Shaping a minibinder for a fungal DNA methyltransferase

The target was 6-O-methylguanine-DNA methyltransferase from Geotrichum candidum, possibly a single domain of the full protein. The site lay where helices from its N-terminal and C-terminal regions met beside a short loop. All structures and binding outcomes here were computed predictions, and none was measured in an experiment.

Target sequence: MVSDEAAQHYQLIYAAVRAVPAGRVTTYGRIAALTGRPRNARQVGYALKHLPRAEATTTTHFSTANVPWWRIIGSGGIVSMREAVADRDRQVEALQAEGVEVNGYKVDMRQYEWVLSQAQEEAVIDRLVSLE

Starting binder, 66 residues: VTEAERDARYLRKLAARAESPRYGLMRNLIRYHLRRAYRRLVEGGEAIDDATLAFIKRLLARIDAQ

At the start, binder Leu29 and His33 in helix 2 rested on a hydrophobic patch that included target Leu34, Ile125, Leu128 and Val129. Binder arginines formed salt bridges with an acidic stretch comprising target Glu121, Glu122 and Asp126. Each trial was made on, and compared with, the best design so far, called the template. Residues belong to the binder unless marked as the target's.

Trial 1 combined N28P and L41Y. Asn28 had grazed target Gly36 and Arg37, while Leu41 had no lasting contact. Predicted affinity improved, and the variant became the template. Pro28 made no steady contact and Tyr41 only brushed target Gln118. Proline may have suited the first turn of helix 2, but the contacts explained little.

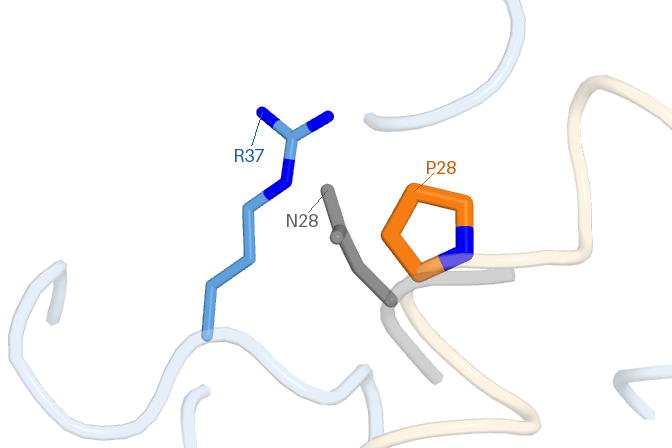
N28P near target Arg37, with the old side chain gray, the new one orange and the target blue. Dashes in these pictures mark polar contacts in a single prediction; only those that persist from model to model count as bonds in the text.

Trial 2 introduced E3R and L11Q at helix 1 positions that had no stable hold on the target. The binder was now predicted to bind much less readily, and the template stayed. The variant could not be placed with confidence, and the old contacts offered no explanation.

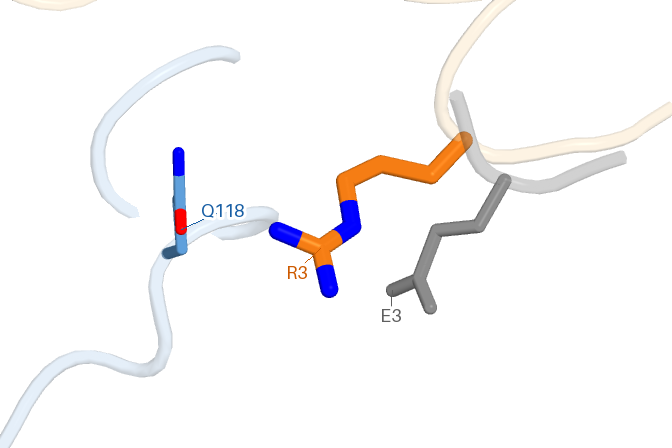
E3R with target Gln118.

Trial 3 paired R17Y with A37D. Arg17 had formed a salt bridge with target Asp126, lain against Val129 and hydrogen-bonded to Ser130 on the same target helix; Ala37 had no steady partner. With both applied, predicted binding went down. No reliable pose emerged. Removing a positive charge and adding a negative one plausibly suited the acidic surface poorly.

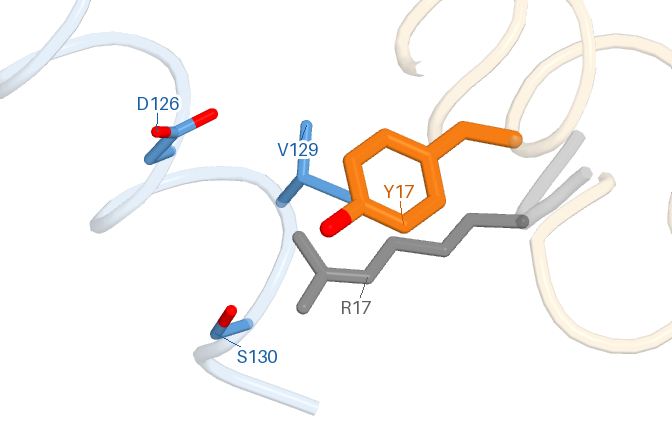
R17Y with target Asp126, Val129 and Ser130.

Trial 4 made L14Y and H33V. Leu14 had touched target Val129, while His33 had packed against target Leu34 and Ile125 and hydrogen-bonded to that leucine's backbone. The pair was unfavorable for predicted binding. Its placement was uncertain, but valine's side chain cannot form a hydrogen bond, which may have contributed.

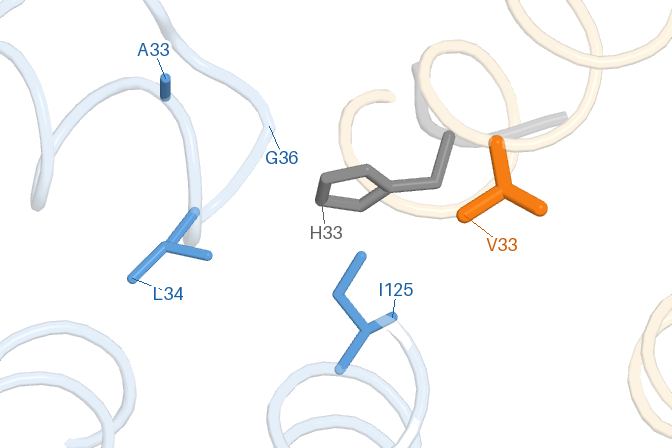
H33V with target Ala33, Leu34, Gly36 and Ile125.

Trial 5 joined R17Y to Y32Q. Arg17 had engaged target Asp126, Val129 and Ser130, and Tyr32 had rested on target Gly36 and Pro38. Compared with the template, the variant produced far looser modelled binding. It found no convincing pose, perhaps because it gave up both a salt bridge and a ring that could lie flat on the target's loop.

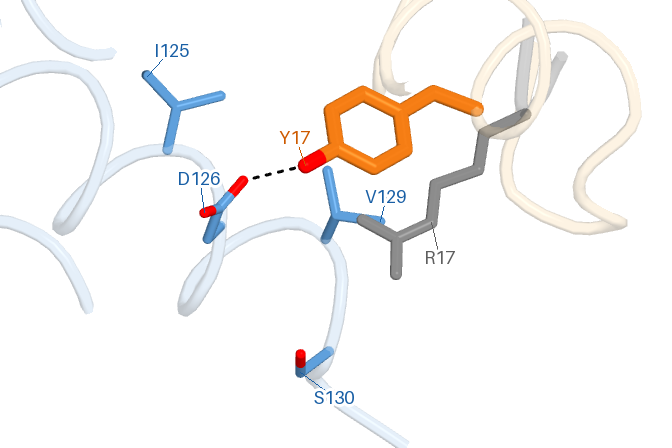
R17Y with target Ile125, Asp126, Val129 and Ser130.

Trial 6 tested Y32P and R36E, replacing that same ring and an arginine paired with target Glu121. Predicted affinity was greatly reduced, and no dependable pose remained. Proline beyond the first turn probably disturbed helix 2, while glutamate would have set like charges face to face.

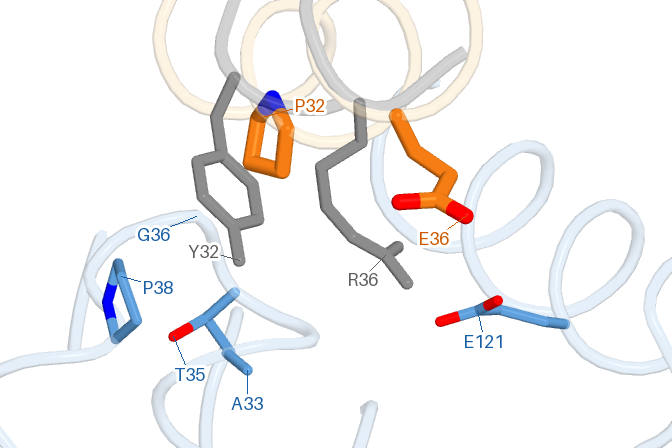
Y32P and R36E laid onto the template's pose, with target Gly36, Pro38 and Glu121.

Trial 7 carried L29T and R36A. Leu29 had nestled among target Leu12, Thr35, Leu128 and Val129, and Arg36 had paired with target Glu121. The binder was now expected to bind less readily. In a shifted pose, Thr29 touched target Leu128 and hydrogen-bonded to target Glu132 and the backbone of target Thr35, while Ala36 had no steady partner. The new polar contacts apparently did not repay the lost packing and salt bridge.

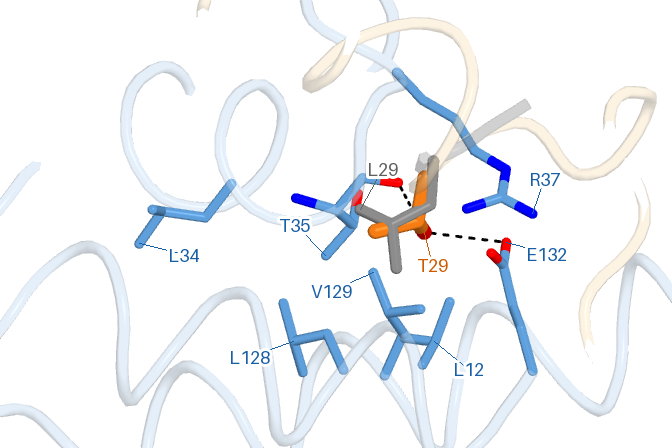
L29T with target Leu12, Thr35, Leu128, Val129 and Glu132.

Trial 8 combined H33V with E46S. His33 had held target Leu34 and Ile125, whereas Glu46, in a loop, had only skimmed target Gln118. With these mutations, computed binding went down sharply. The pose was unresolved. A second loss involving H33V cast suspicion on removing the histidine, although that change was not tested alone.

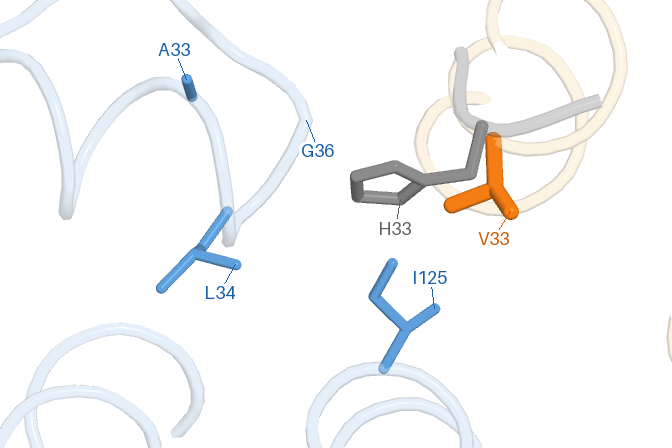
H33V laid onto the template's pose, with target Leu34 and Ile125.

Trial 9 made R27S, in the loop before helix 2, and A37Y within that helix. Neither old residue had a persistent contact. The pair was favorable for predicted binding and was carried forward. Ser27 hydrogen-bonded to target Glu132, Tyr37 found no steady partner, and Glu3 and Arg6 gained contacts with target Gln118. The short hydroxyl side chain may have fitted the target's C-terminus well, though either mutation could have helped.

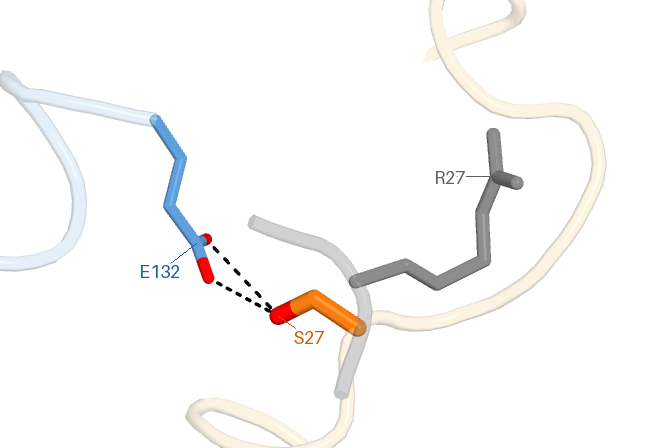
R27S with target Glu132.

Trial 10 introduced T2S near the N-terminus and L60F in helix 3, both at positions without regular target contact. Against the template, they produced tighter predicted binding, and both were kept. Neither new residue engaged the target, and Arg22 lost a hydrogen bond to the backbone of target Glu132, so the contacts did not explain the gain.

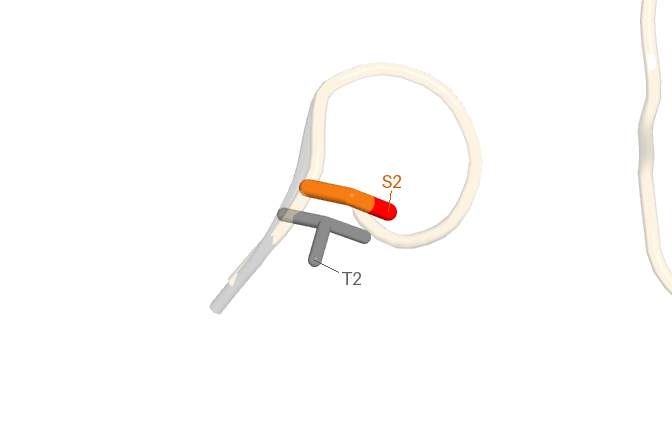
T2S, with no target residue near enough to draw.

Trial 11 tested R6Y and L14W. Arg6 had lain against target Gln118, Ala119 and Glu122, forming a salt bridge with the last, and Leu14 had touched target Ile125. Modelled affinity was much reduced. Tyr6 hydrogen-bonded to target Glu122, Trp14 leaned on target Val129, and Glu3 let go of target Gln118. The lost charge pair or the added bulk may have unsettled helix 1.

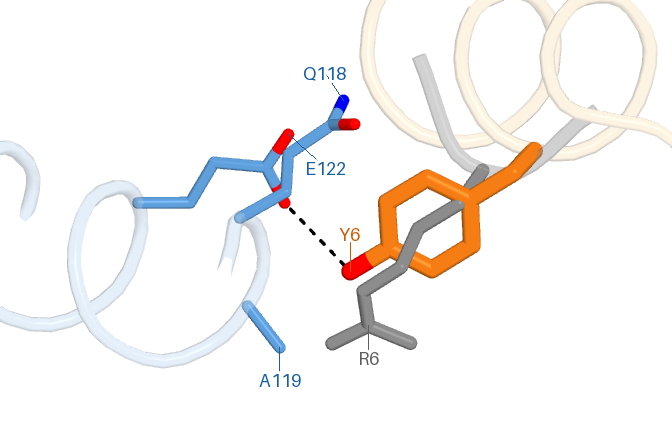
R6Y with target Gln118, Ala119 and Glu122.

Trial 12 paired E3H with L29K. Glu3 had held target Gln118 through packing and a backbone hydrogen bond, and Leu29 had contacted target Thr35, Leu128, Val129 and Glu132. The binder was now predicted to bind far less readily. No trustworthy pose was found. Lysine's charge was probably costly to bury in a largely nonpolar patch.

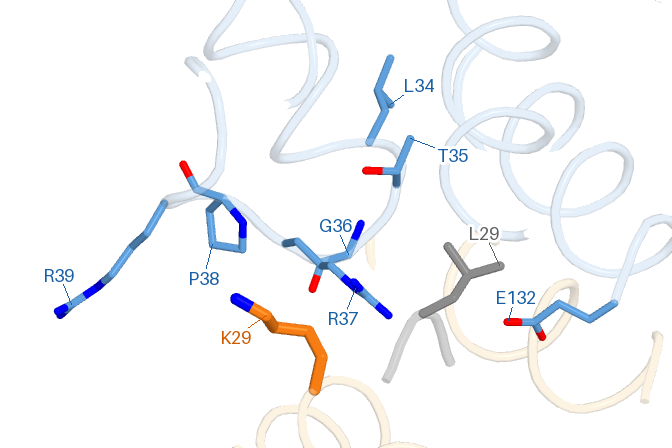
L29K laid onto the template's pose, with target Thr35, Arg37 and Glu132.

Trial 13 made E3L and H33D, changing the residues that met target Gln118 and target Leu34 and Ile125, respectively. When both were applied, expected binding dropped steeply. The binder's position was uncertain. Aspartate normally cannot donate a hydrogen bond to a backbone carbonyl, and its charge likely sat poorly against these hydrophobic side chains.

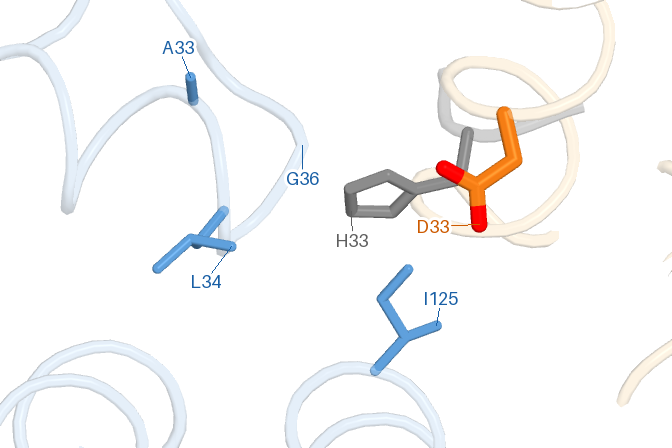
H33D laid onto the template's pose, with target Ala33, Leu34 and Ile125.

Trial 14 combined H33R with K57N. His33 had the same hold on target Leu34 and Ile125, while Lys57 in helix 3 had no lasting contact. The mutations were strongly unfavorable for predicted binding and left no clear pose. Arginine can donate hydrogen bonds, so histidine's compact, mostly neutral ring may have mattered as well.

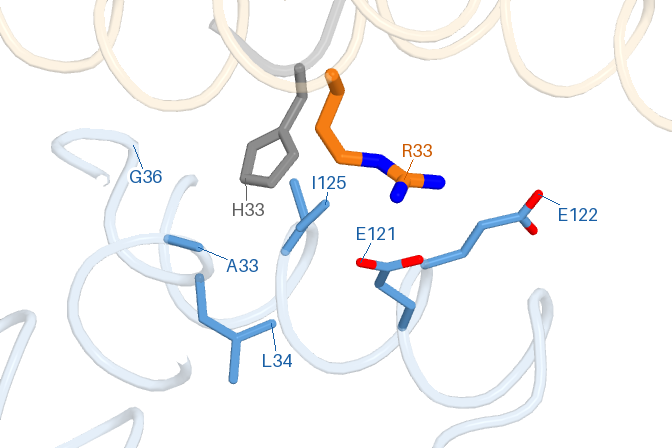
H33R with target Leu34, Glu121, Glu122 and Ile125.

Trial 15 introduced I30N and Y32W. Ile30 had touched target Val129, and Tyr32 had covered target Ala33, Gly36 and Pro38. Relative to the template, computed binding was far looser. Without a reliable pose the cause stayed open: asparagine removed hydrophobic surface, and tryptophan may have been too large for the target's loop.

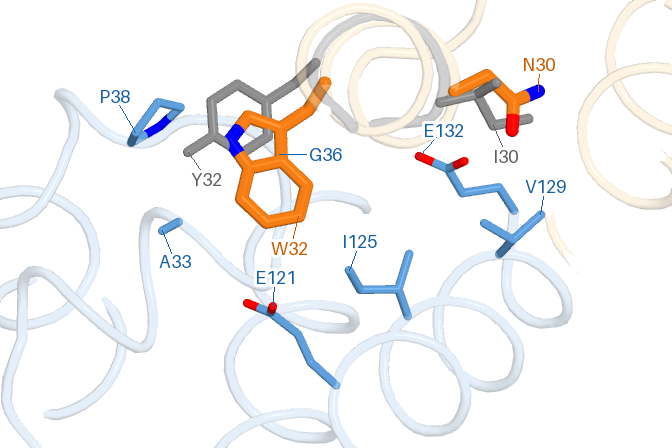
Y32W and I30N with target Ala33, Gly36, Pro38 and Val129.

Trial 16 tested Y23L and L29R. Tyr23 had grazed target Glu132, and Leu29 had occupied the patch around target Leu128 and Val129. Predicted affinity fell by a wide margin. The pose moved, and Leu23 made no steady contact. Arg29 touched target Leu12 and Thr35 and formed a salt bridge with target Glu132, but also approached target Arg37. That repulsion and the lost leucine packing probably outweighed the new bridge.

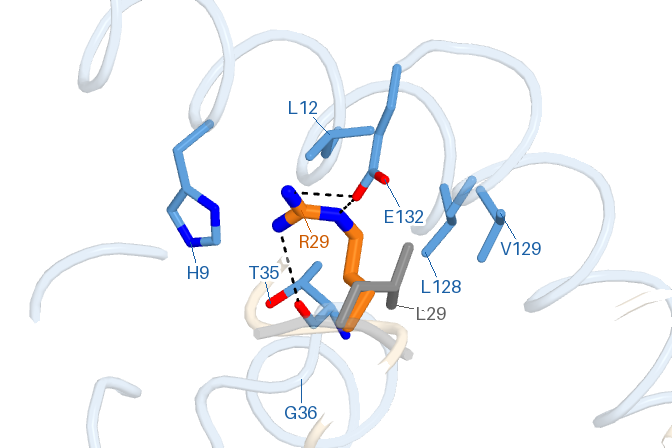
L29R with target Leu12, Thr35, Leu128, Val129 and Glu132.

Trial 17 carried D7P and I30Y. Asp7 had hydrogen-bonded to target Gln118 while lying near the like charge of target Glu122, and Ile30 had rested on target Val129. The binder was now expected to bind much less readily. It could not be placed reliably. Proline may have distorted helix 1, or tyrosine may have crowded the interface.

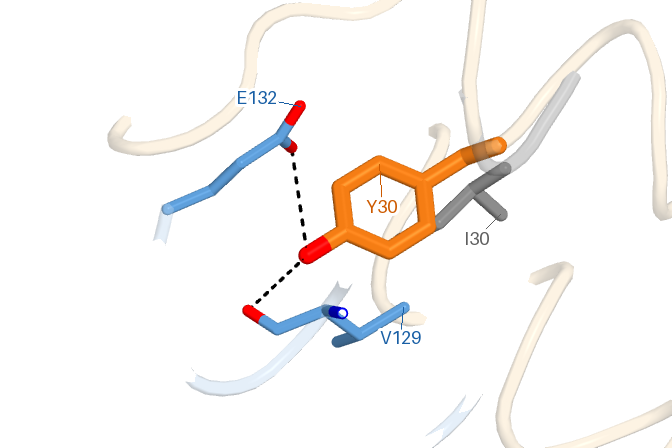
I30Y with target Val129 and Glu132.

Trial 18 applied E3R and L11Q to the current template, in which Glu3 held target Gln118 and Leu11 had no steady contact. Predicted binding went up greatly, and the variant became the template. Neither new residue engaged the target, but the pose shifted. Arg6 lost its packing, Pro28 settled against target Arg37, and Tyr37 packed against and hydrogen-bonded to target Glu122. Helix 3 lay on the target in this pose, while helix 1 had left the interface. The gain probably reflected that rearrangement. The same pair had fared very poorly in trial 2, so its effect appeared to depend on the mutations adopted in between.

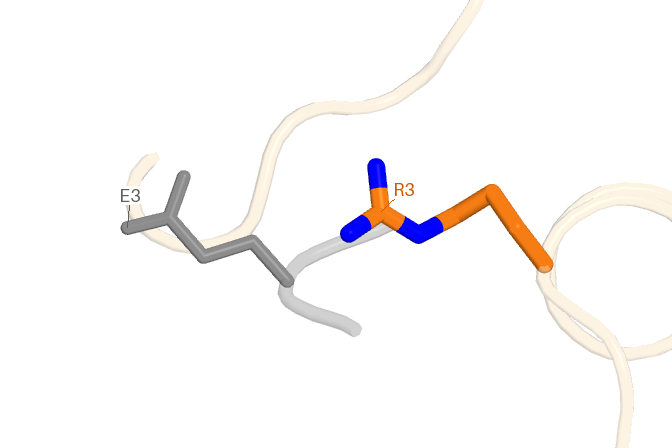
E3R, with the old binder laid onto the new pose and no target residue near enough to draw.

Trial 19 made R40F and Y41F, at residues that had each hydrogen-bonded to target Gln118. The pair was highly unfavorable for modelled binding and gave no dependable pose. Phenylalanine has neither arginine's guanidinium group nor tyrosine's hydroxyl, so the loss of those polar contacts was a likely cause.

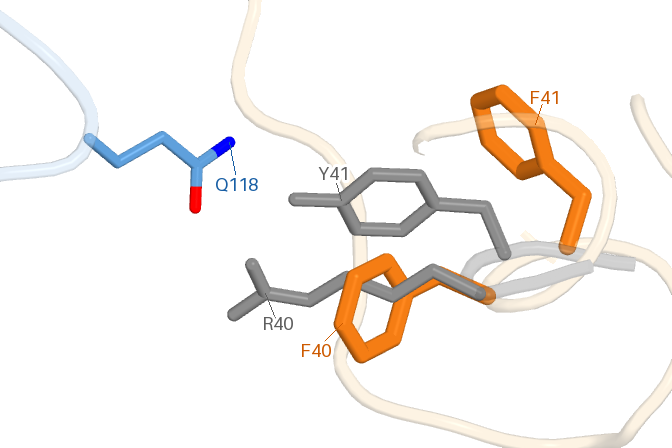
Y41F and R40F laid onto the template's pose, with target Gln118.

The best design overall came from trial 18 and carried T2S, E3R, L11Q, R27S, N28P, A37Y, L41Y and L60F. Its predicted binding was far better than the starting binder's, and its interface was modelled with confidence.

Final sequence: VSRAERDARYQRKLAARAESPRYGLMSPLIRYHLRRYYRRYVEGGEAIDDATLAFIKRLFARIDAQ

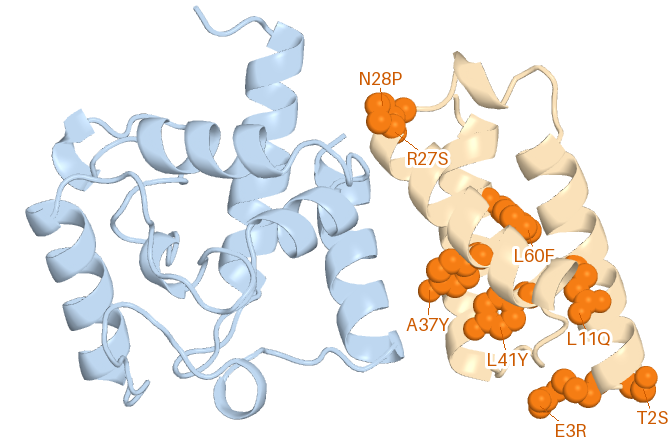
The final complex, with the target pale blue, the binder pale orange and side chains that differ from the start as orange spheres.

The predictions favored an interface built around helix 2. At its center were a hydrophobic Leu29 on target Thr35, Leu128 and Val129, an aromatic Tyr32 over target Ala33, Gly36 and Pro38, and a compact His33 that packed against target Ile125 and hydrogen-bonded to the backbone of target Leu34. At the helix's start, Pro28 met target Arg37, and the neighboring Ser27 offered a hydroxyl to target Glu132.

Along the target's acidic helix, they favored positive charges and hydrogen-bonding groups: Arg36 for target Glu121, Tyr37 for target Glu122, Arg58 for target Asp126, and Arg40, Tyr41 and Thr52 for target Gln118. From helix 3, Phe55 laid a ring against target Glu122, Ile125 and Asp126, and Arg62 reached the backbone of target Val129 and Glu132, although the contact residues of that helix were never mutated.

The predictions disfavored variants with polar or charged residues at position 29, any tested replacement of Ile30, Tyr32 or His33, added acids facing the acidic stretch, prolines within helices beyond the first turn, or nonpolar rings at positions 40 and 41. Because mutations always came in pairs, these preferences remained inferences, and a pair rejected on one template could be favored on another.